Edits to a minibinder against a Bacillus cereus immunoglobulin-like domain

The target is an immunoglobulin-like domain-containing protein from Bacillus cereus.

Target sequence: EVVASKGTQELKRVTVNVKESEEPNYILTAKDYTIGDLYIEGEYDPIATKVVLYVEGVAVKNSSLNPTDYTYQVAAESHVTNKNQKVEVVASKGTQELKRITVNVK

Starting binder sequence: SEEEFAAAMEALDQIVDRLRQLYPRLEAIKANPGAANAQQQIQQLKQQAQQLRQETKQQVRKNPSIEFDAENIFPMINNLIDQLDKLA

Here is the predicted structure of the unmutated complex.
């Protein structure tokens, strides 16, 4: 759906507001994580193909996904070791980030 | 390149989608394990899961930068095969 017109170095564009989708509020949850537990667990949206654990802004571990009930587990014990760490999980598809949430660590 | 990375990530998505489609078939076998064709279906599913494992390895070999992103596929395949082995 590309309409392009071209002059010398200037583009005039008649914008057709065709958006296949607004970004919906994708499902992504995380149970509170207690330091010492093996996994962070939660639910993910069926659209997502990955759920990745980030600690201090760095991707550290990819999740095991259950495709029957759309839950995930990500090994967290060696990565989340104190309550002051910024802990997030991120659901994505391909290179597109769908949703990012903070995990409450206790 | 960014284009090669994006295409590789799309290929991983397609593998995940195909793997997801095997799970309802696993559940159907679990629901009727005495069906006449259950053992054939188990072996067919195992073969398909193993093919997906090999395709994933090939994608990572072709594009090592996606290794982390492919990491979740192997546990899903292992889980499926383990369940099928218990049913066989």

All structures and effects on binding described here are computed, not measured.

The first candidate is R20L+Y23L+F68Y. Binder R20 hydrogen-bonds to the backbone of target P46 and A48 and, like binder Y23, rests against target P67. Binder F68 lies against target V52 and A59 through N62, with a backbone hydrogen bond to N62. Predicted affinity falls sharply, and no reliable binding pose emerges. Leucine cannot reproduce arginine's hydrogen bonds, and the added hydroxyl at 68 may fit poorly, but these effects cannot be separated.

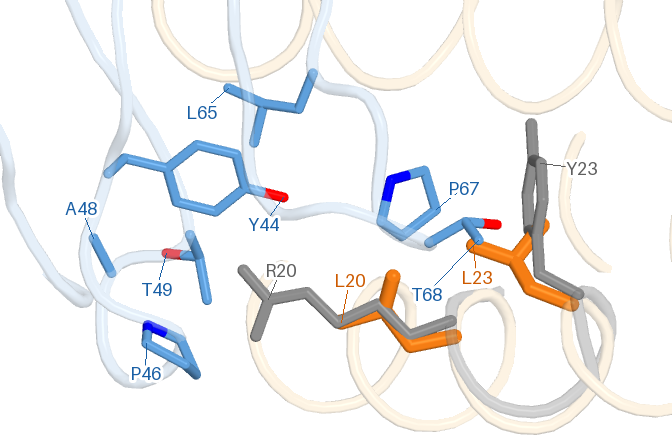
R20L+Y23L laid onto the earlier pose near target P46, A48 and P67, with old side chains gray, new ones orange and target residues blue. Here and below, any dashes link polar atoms that lie close in one sampled model; a bond that most other predictions lack is treated as absent in the text.

F5L+E71D alters binder F5, which touches target T95, and binder E71, which forms a salt bridge with target K61 and contacts N62. The candidate ranks worse than the start. L5 keeps no stable contact, while D71 loses the salt bridge and only grazes target N62. Both replacements probably lack the necessary reach.

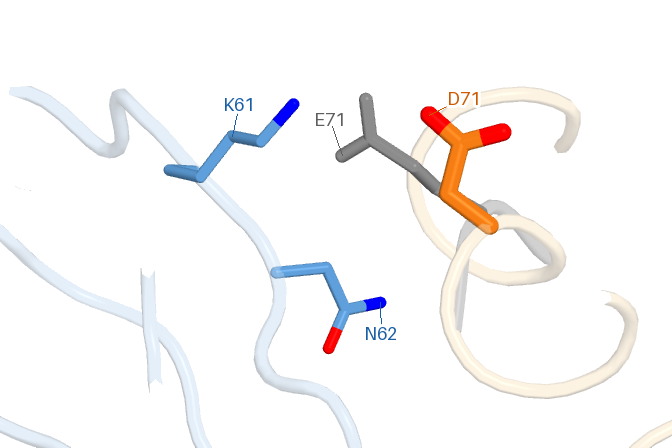
E71D beside target K61 and N62.

R20P+N72G+I81V changes R20 together with binder N72, which hydrogen-bonds to the backbone of target T49 and touches N62, and binder I81, which has no lasting target contact. These edits are expected to reduce affinity greatly, and the binder cannot be placed with confidence. Proline and glycine both tend to destabilize helices, so the fold may suffer along with the hydrogen bonds.

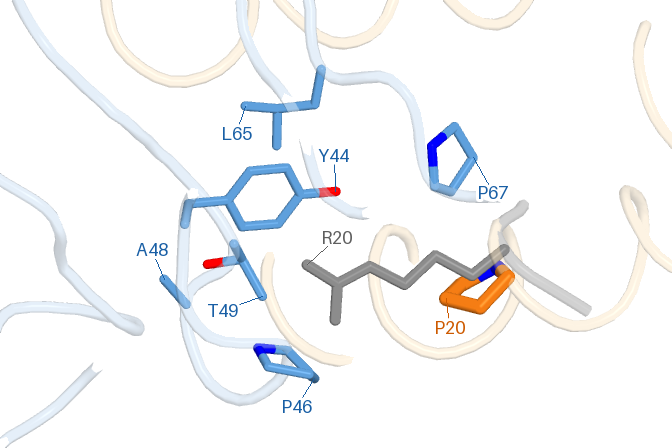
R20P laid onto the earlier pose near target P46, A48 and P67.

In R20L+Y23V+E27S, the edits cover both first-helix residues on target P67 and binder E27, which brushes target T68. The candidate ranks far worse, with no dependable pose. The smaller side chains may leave this target loop poorly covered.

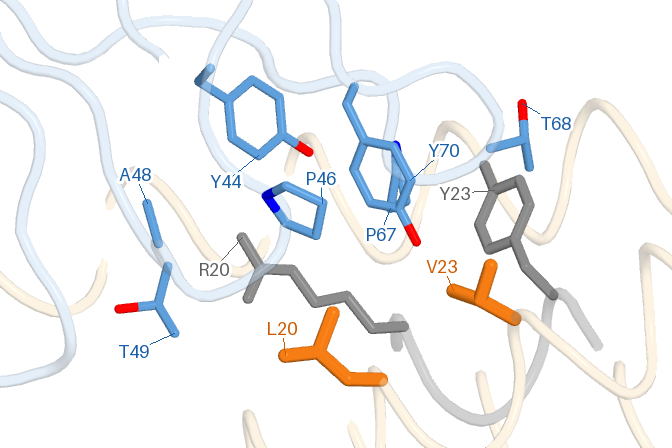
R20L+Y23V near target P46, A48, P67 and T68.

N72L+P75T replaces the binder's amide beside target T49 and N62, and a proline lightly touching target S64. Predicted affinity decreases. L72 settles against target K50 and L65 without the hydrogen bond, and T75 remains marginal. Binder D69 also loses its contacts with target K50 and N62, and binder E71 leaves N62. The new hydrophobic packing apparently does not compensate for this disturbance along the third helix.

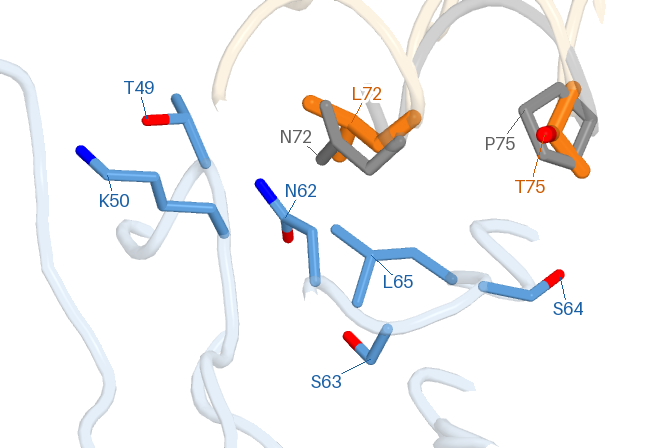
N72L+P75T near target T49, K50, N62, S64 and L65.

D13Q+V16H+R20G runs along the binder's first helix. D13 hydrogen-bonds to target T49 and the backbone of G94 and touches K93, V16 sits against target T49, and R20 reaches the backbone just before it. Predicted affinity drops steeply, and the pose is uncertain. Losing a negative charge near target K93 while stripping away the arginine side chain may remove too much polar support.

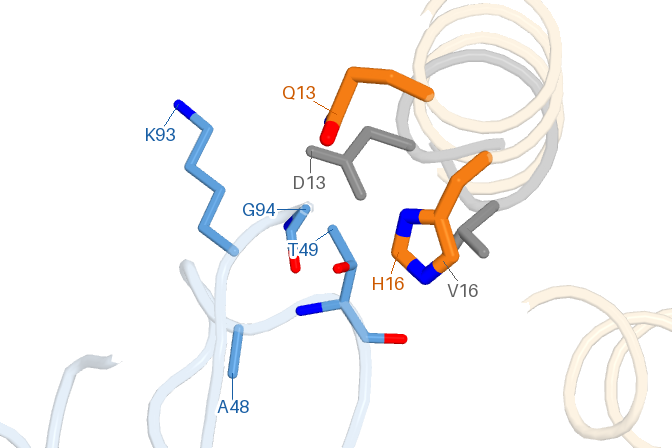
D13Q+V16H near target T49, K93 and G94.

D13E+Y23D+M76E lengthens the aspartate at target T49 and G94 and puts acids in place of binder Y23 and M76, both on target P67. This combination is expected to reduce affinity severely and yields no trustworthy pose. A proline ring offers carboxylates nothing to offset the cost of shedding water, which is one plausible cause.

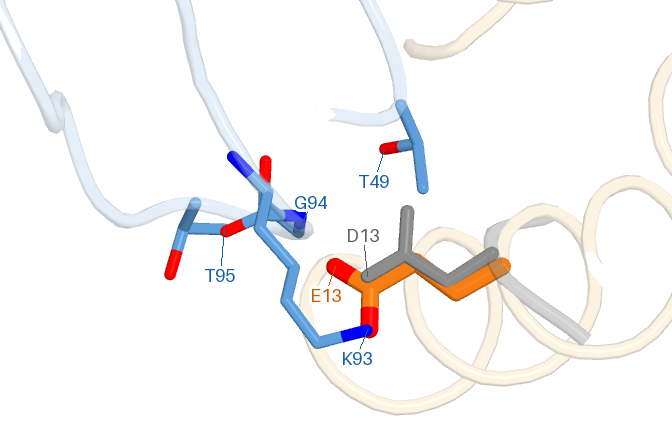
D13E laid onto the earlier pose near target T49, K93 and G94.

D17Q+R20K+M76I involves binder D17, at the fringe of target T49 and K93, along with R20 and M76, which share target P67. It ranks much worse, and its placement is unresolved. Although the edits look conservative, lysine lacks arginine's flat array of hydrogen-bond donors, and branched isoleucine may not fit where flexible methionine does.

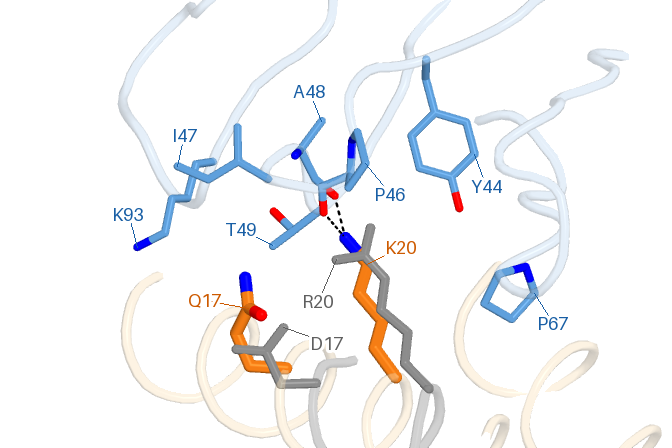
R20K+D17Q near target P46, A48, T49, P67 and K93.

D13E+Y23A extends the acid that bridges target T49 and G94 and removes the ring on target P67. Predicted affinity decreases greatly, leaving no credible pose. Since the charge is preserved, the likelier problems are a misplaced carboxylate, lost aromatic packing, or both.

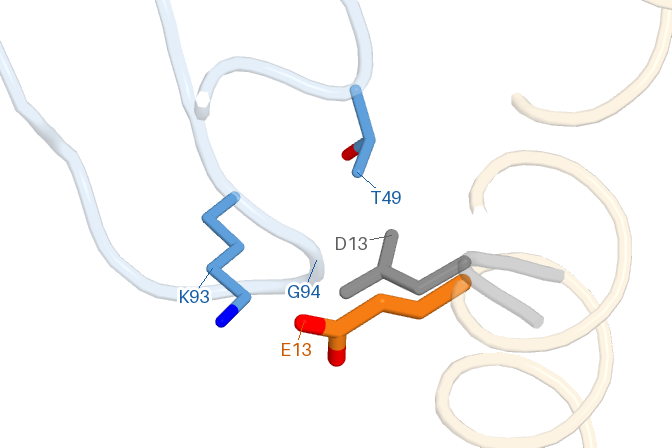
D13E near target T49, K93 and G94.

M9D+D69E+N72A edits both contacting helices. Binder M9 lies on target G94 and T95, binder D69 touches target K50 and bonds through its backbone to N62, and binder N72 bonds to target T49. The candidate ranks far worse and has no well-defined pose. Aspartate is a poor substitute for methionine's nonpolar surface, and alanine cannot supply the amide's hydrogen bond, so either could contribute.

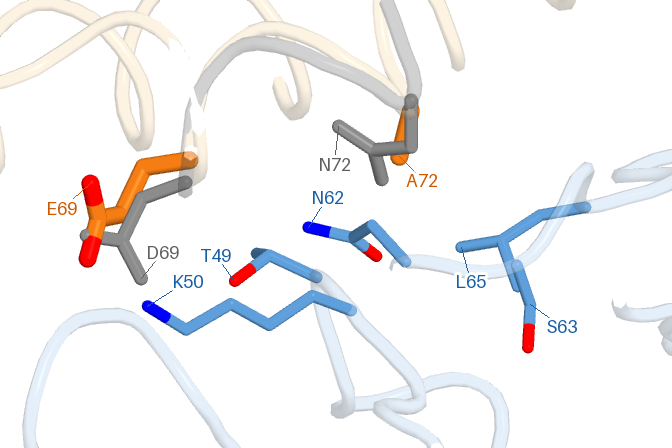
N72A+D69E near target T49, K50 and N62.

V16L+E71Q+N72L enlarges the valine on target T49, neutralizes the partner of target K61 and replaces the amide beside target T49 and N62. Predicted affinity falls a long way, with no convincing pose. Giving up a salt bridge and a hydrogen bond together may explain it, though leucine's fit at 16 is also unknown.

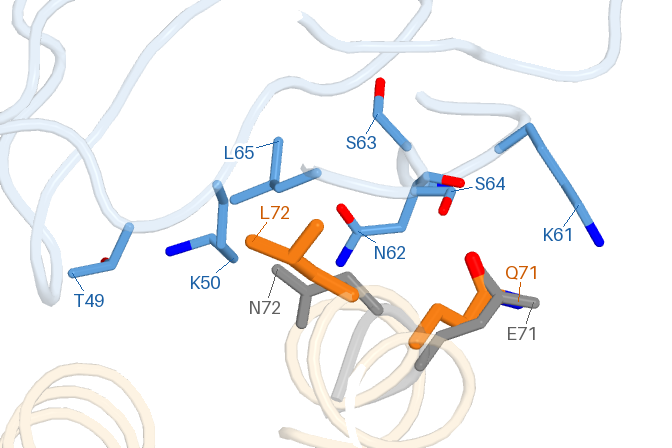
N72L+E71Q laid onto the earlier pose near target T49, K61 and N62.

D13N+V16N+E71D turns two binder residues on target T49 into asparagines and shortens the acid paired with target K61. The edits are expected to reduce affinity considerably, and no pose can be trusted. N13 keeps aspartate's shape without its charge and N16 makes a nonpolar contact polar, which together may weaken the hold around target T49.

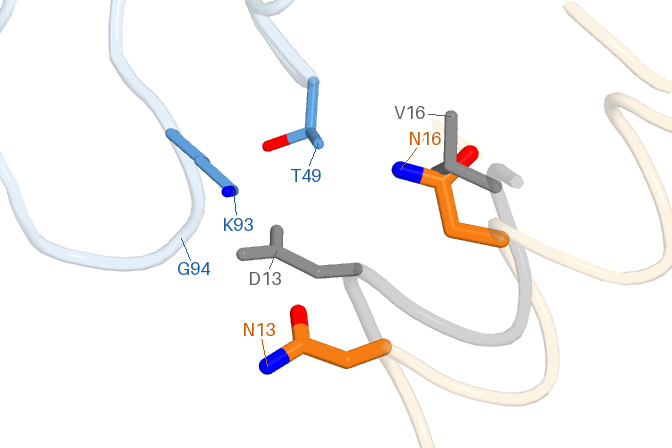
D13N+V16N near target T49, K93 and G94.

V16Y+D82K changes binder V16, whose only contact is target T49, and binder D82, which has no consistent contact. Predicted affinity rises, and this becomes the best design so far, with both edits carried forward. Y16 still touches target T49, and now also packs against L65 and hydrogen-bonds to Y44. K82 stays off the target, so the tyrosine is the likelier source of the gain, although it is not tested alone. Binder R20 loses its hydrogen bonds and binder E71 its salt bridge, showing that neither interaction is indispensable in this model.

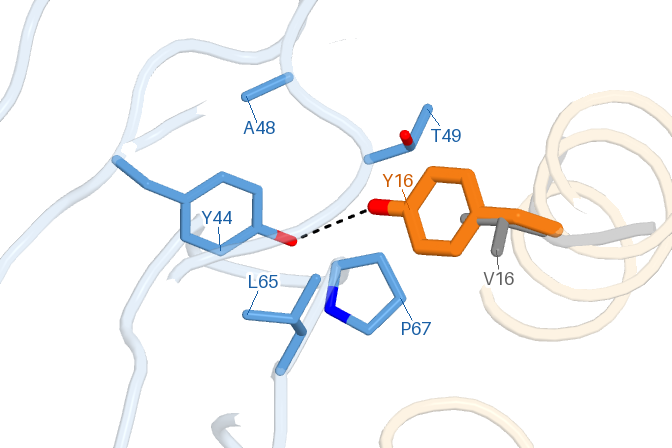
V16Y near target Y44, T49 and L65.

D69V+N72G+I73V alters the third-helix residues that meet target K50, N62 and T49, plus binder I73, which makes no regular contact. It ranks worse than the best design so far. V69 keeps the aspartate's contacts, but G72 only skims target N62 through S64, and V73 remains uninvolved. Binder F68 loses its packing and backbone bond with target N62, while binder R20 regains its bond to target P46. A looser hold around target N62 probably outweighs that recovery.

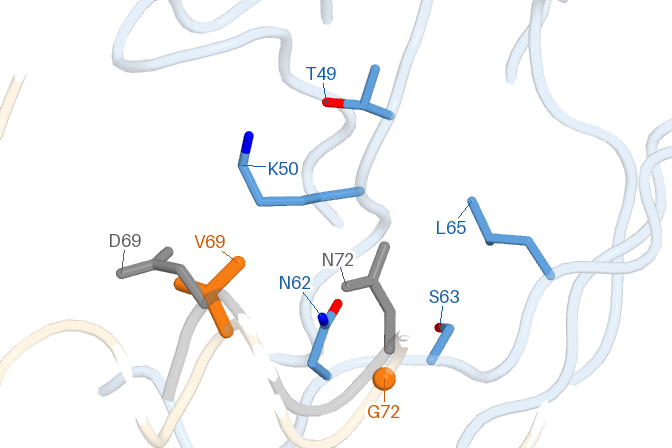
N72G+D69V near target T49, K50 and N62.

Y16R+R20G replaces the tyrosine spanning target Y44, T49 and L65 and the arginine resting on target P67. Predicted affinity decreases sharply. R16 bonds to the backbone of target T49 and touches K50 but abandons Y44 and L65. G20 hardly reaches target P67, and binder F5 leaves target T95. Binder D69 and E71 gain salt bridges with target K50 and K61, respectively, suggesting that added charge pairs cannot make up for the lost first-helix packing.

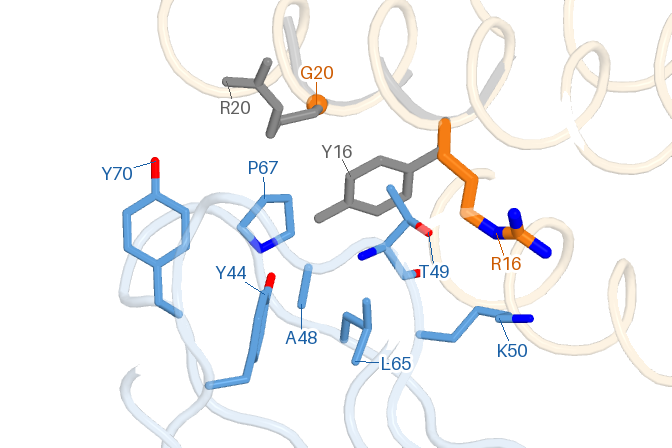
Y16R+R20G near target Y44, T49, K50, L65 and P67.

F5Y+D69V adds a hydroxyl to the ring on target T95 and removes the acid beside target K50 and N62. The pair ranks far worse. Both new residues keep their predecessors' contacts, and binder M9, Y23 and E71 even gain interactions. Binder F68 loses its backbone bond to target N62, as in the other D69V candidate. Valine may therefore disturb the local backbone, but the contacts do not explain so large a decline.

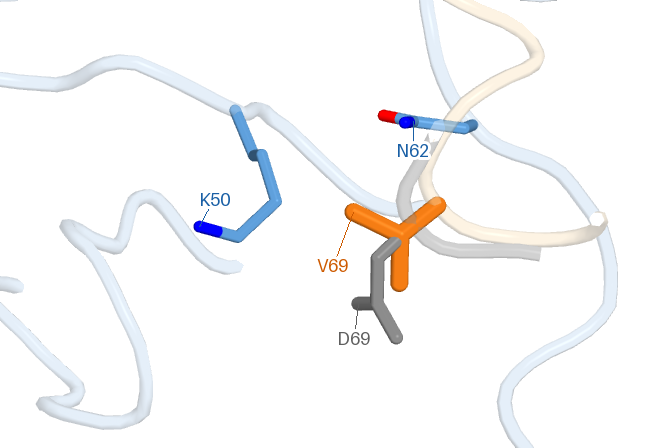
D69V beside target K50 and N62.

F5L+F68L+N72K swaps the rings on target T95 and on the target surface around V52 for leucines, and lengthens the residue bonded to target T49. It is expected to reduce affinity markedly, and no reliable complex is predicted. Leucine probably covers less of the surface under F68, while K72 may be repelled by nearby target K50.

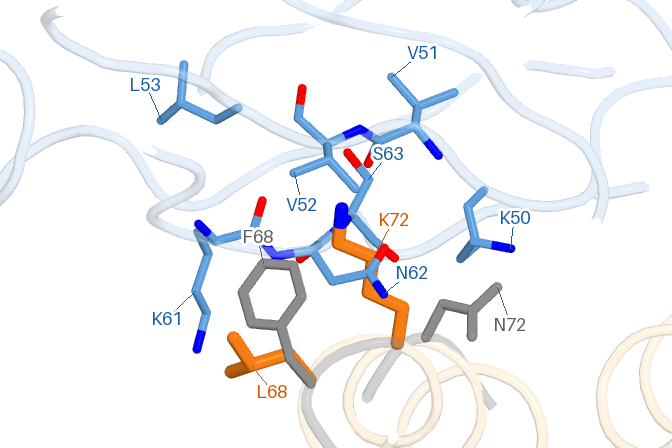
F68L+N72K laid onto the earlier pose near target K50, V52, K61 and N62.

E10N+S65K+P75A changes binder E10 and the binder's loop residue S65, neither in sustained contact, and binder P75, which just reaches target S64. Predicted affinity increases, and all three edits join the best design so far. A75 now packs against target S64, N10 grazes target G94, and K65 stays clear of the target. Alanine restores the backbone hydrogen-bond donor that proline lacks and may let the third helix sit more snugly, though the other edits could share the credit.

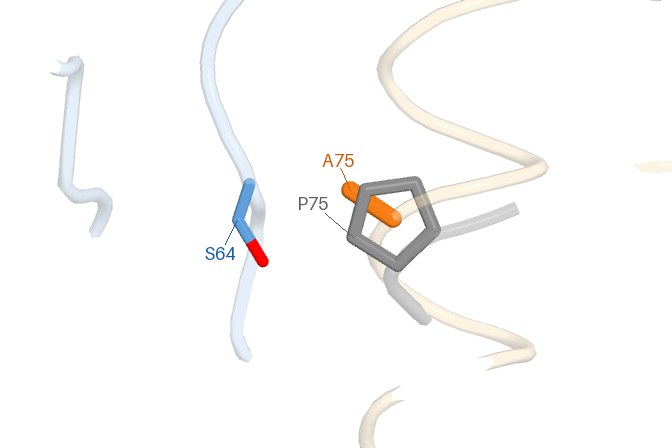
P75A beside target S64.

E71D+A75E shortens the binder residue on target N62 and enlarges the one on target S64. Predicted affinity is essentially unchanged, and the edits are not kept. D71 only brushes target N62, and E75 lightly touches target K61 and S64. Both positions seem tolerant, and shortening E71 may matter little now that its salt bridge is already gone.

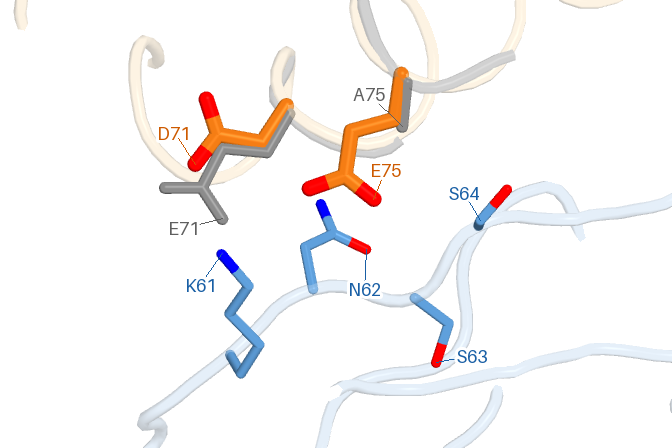
A75E+E71D near target K61, N62 and S64.

The best design overall is E10N+V16Y+S65K+P75A+D82K. It ranks far better than the start and has a confidently predicted interface.

Final binder sequence: SEEEFAAAMNALDQIYDRLRQLYPRLEAIKANPGAANAQQQIQQLKQQAQQLRQETKQQVRKNPKIEFDAENIFAMINNLIKQLDKLA

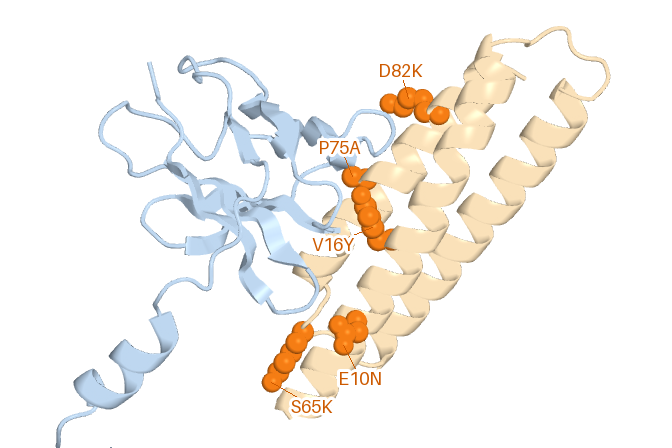
The final complex, with the target pale blue, the binder pale orange and side chains that differ from the start as orange spheres.

On the binder's first helix, the predictions favor tyrosine at 16, which combines packing on target T49 and L65 with a hydrogen bond to Y44. They also favor keeping a short acid at 13 for target T49 and G94, and the nonpolar F5 and M9 against the target loop at G94 and T95. Target P67 appears to suit large side chains with substantial nonpolar surface, supplied by binder R20, Y23 and M76.

On the third helix, the predictions favor phenylalanine at 68 across target V52 and A59 through N62, aspartate at 69 beside target K50, and asparagine at 72 to bond with the backbone of target T49. Alanine at 75 suits target S64, although this position and 71 allow some variation. Because every candidate combines edits, these preferences remain inferences. The predictions weigh against glycine or proline at helical contact positions, acids or smaller side chains over target P67, disturbing the backbone bonds to target N62, and trading packing for salt bridges.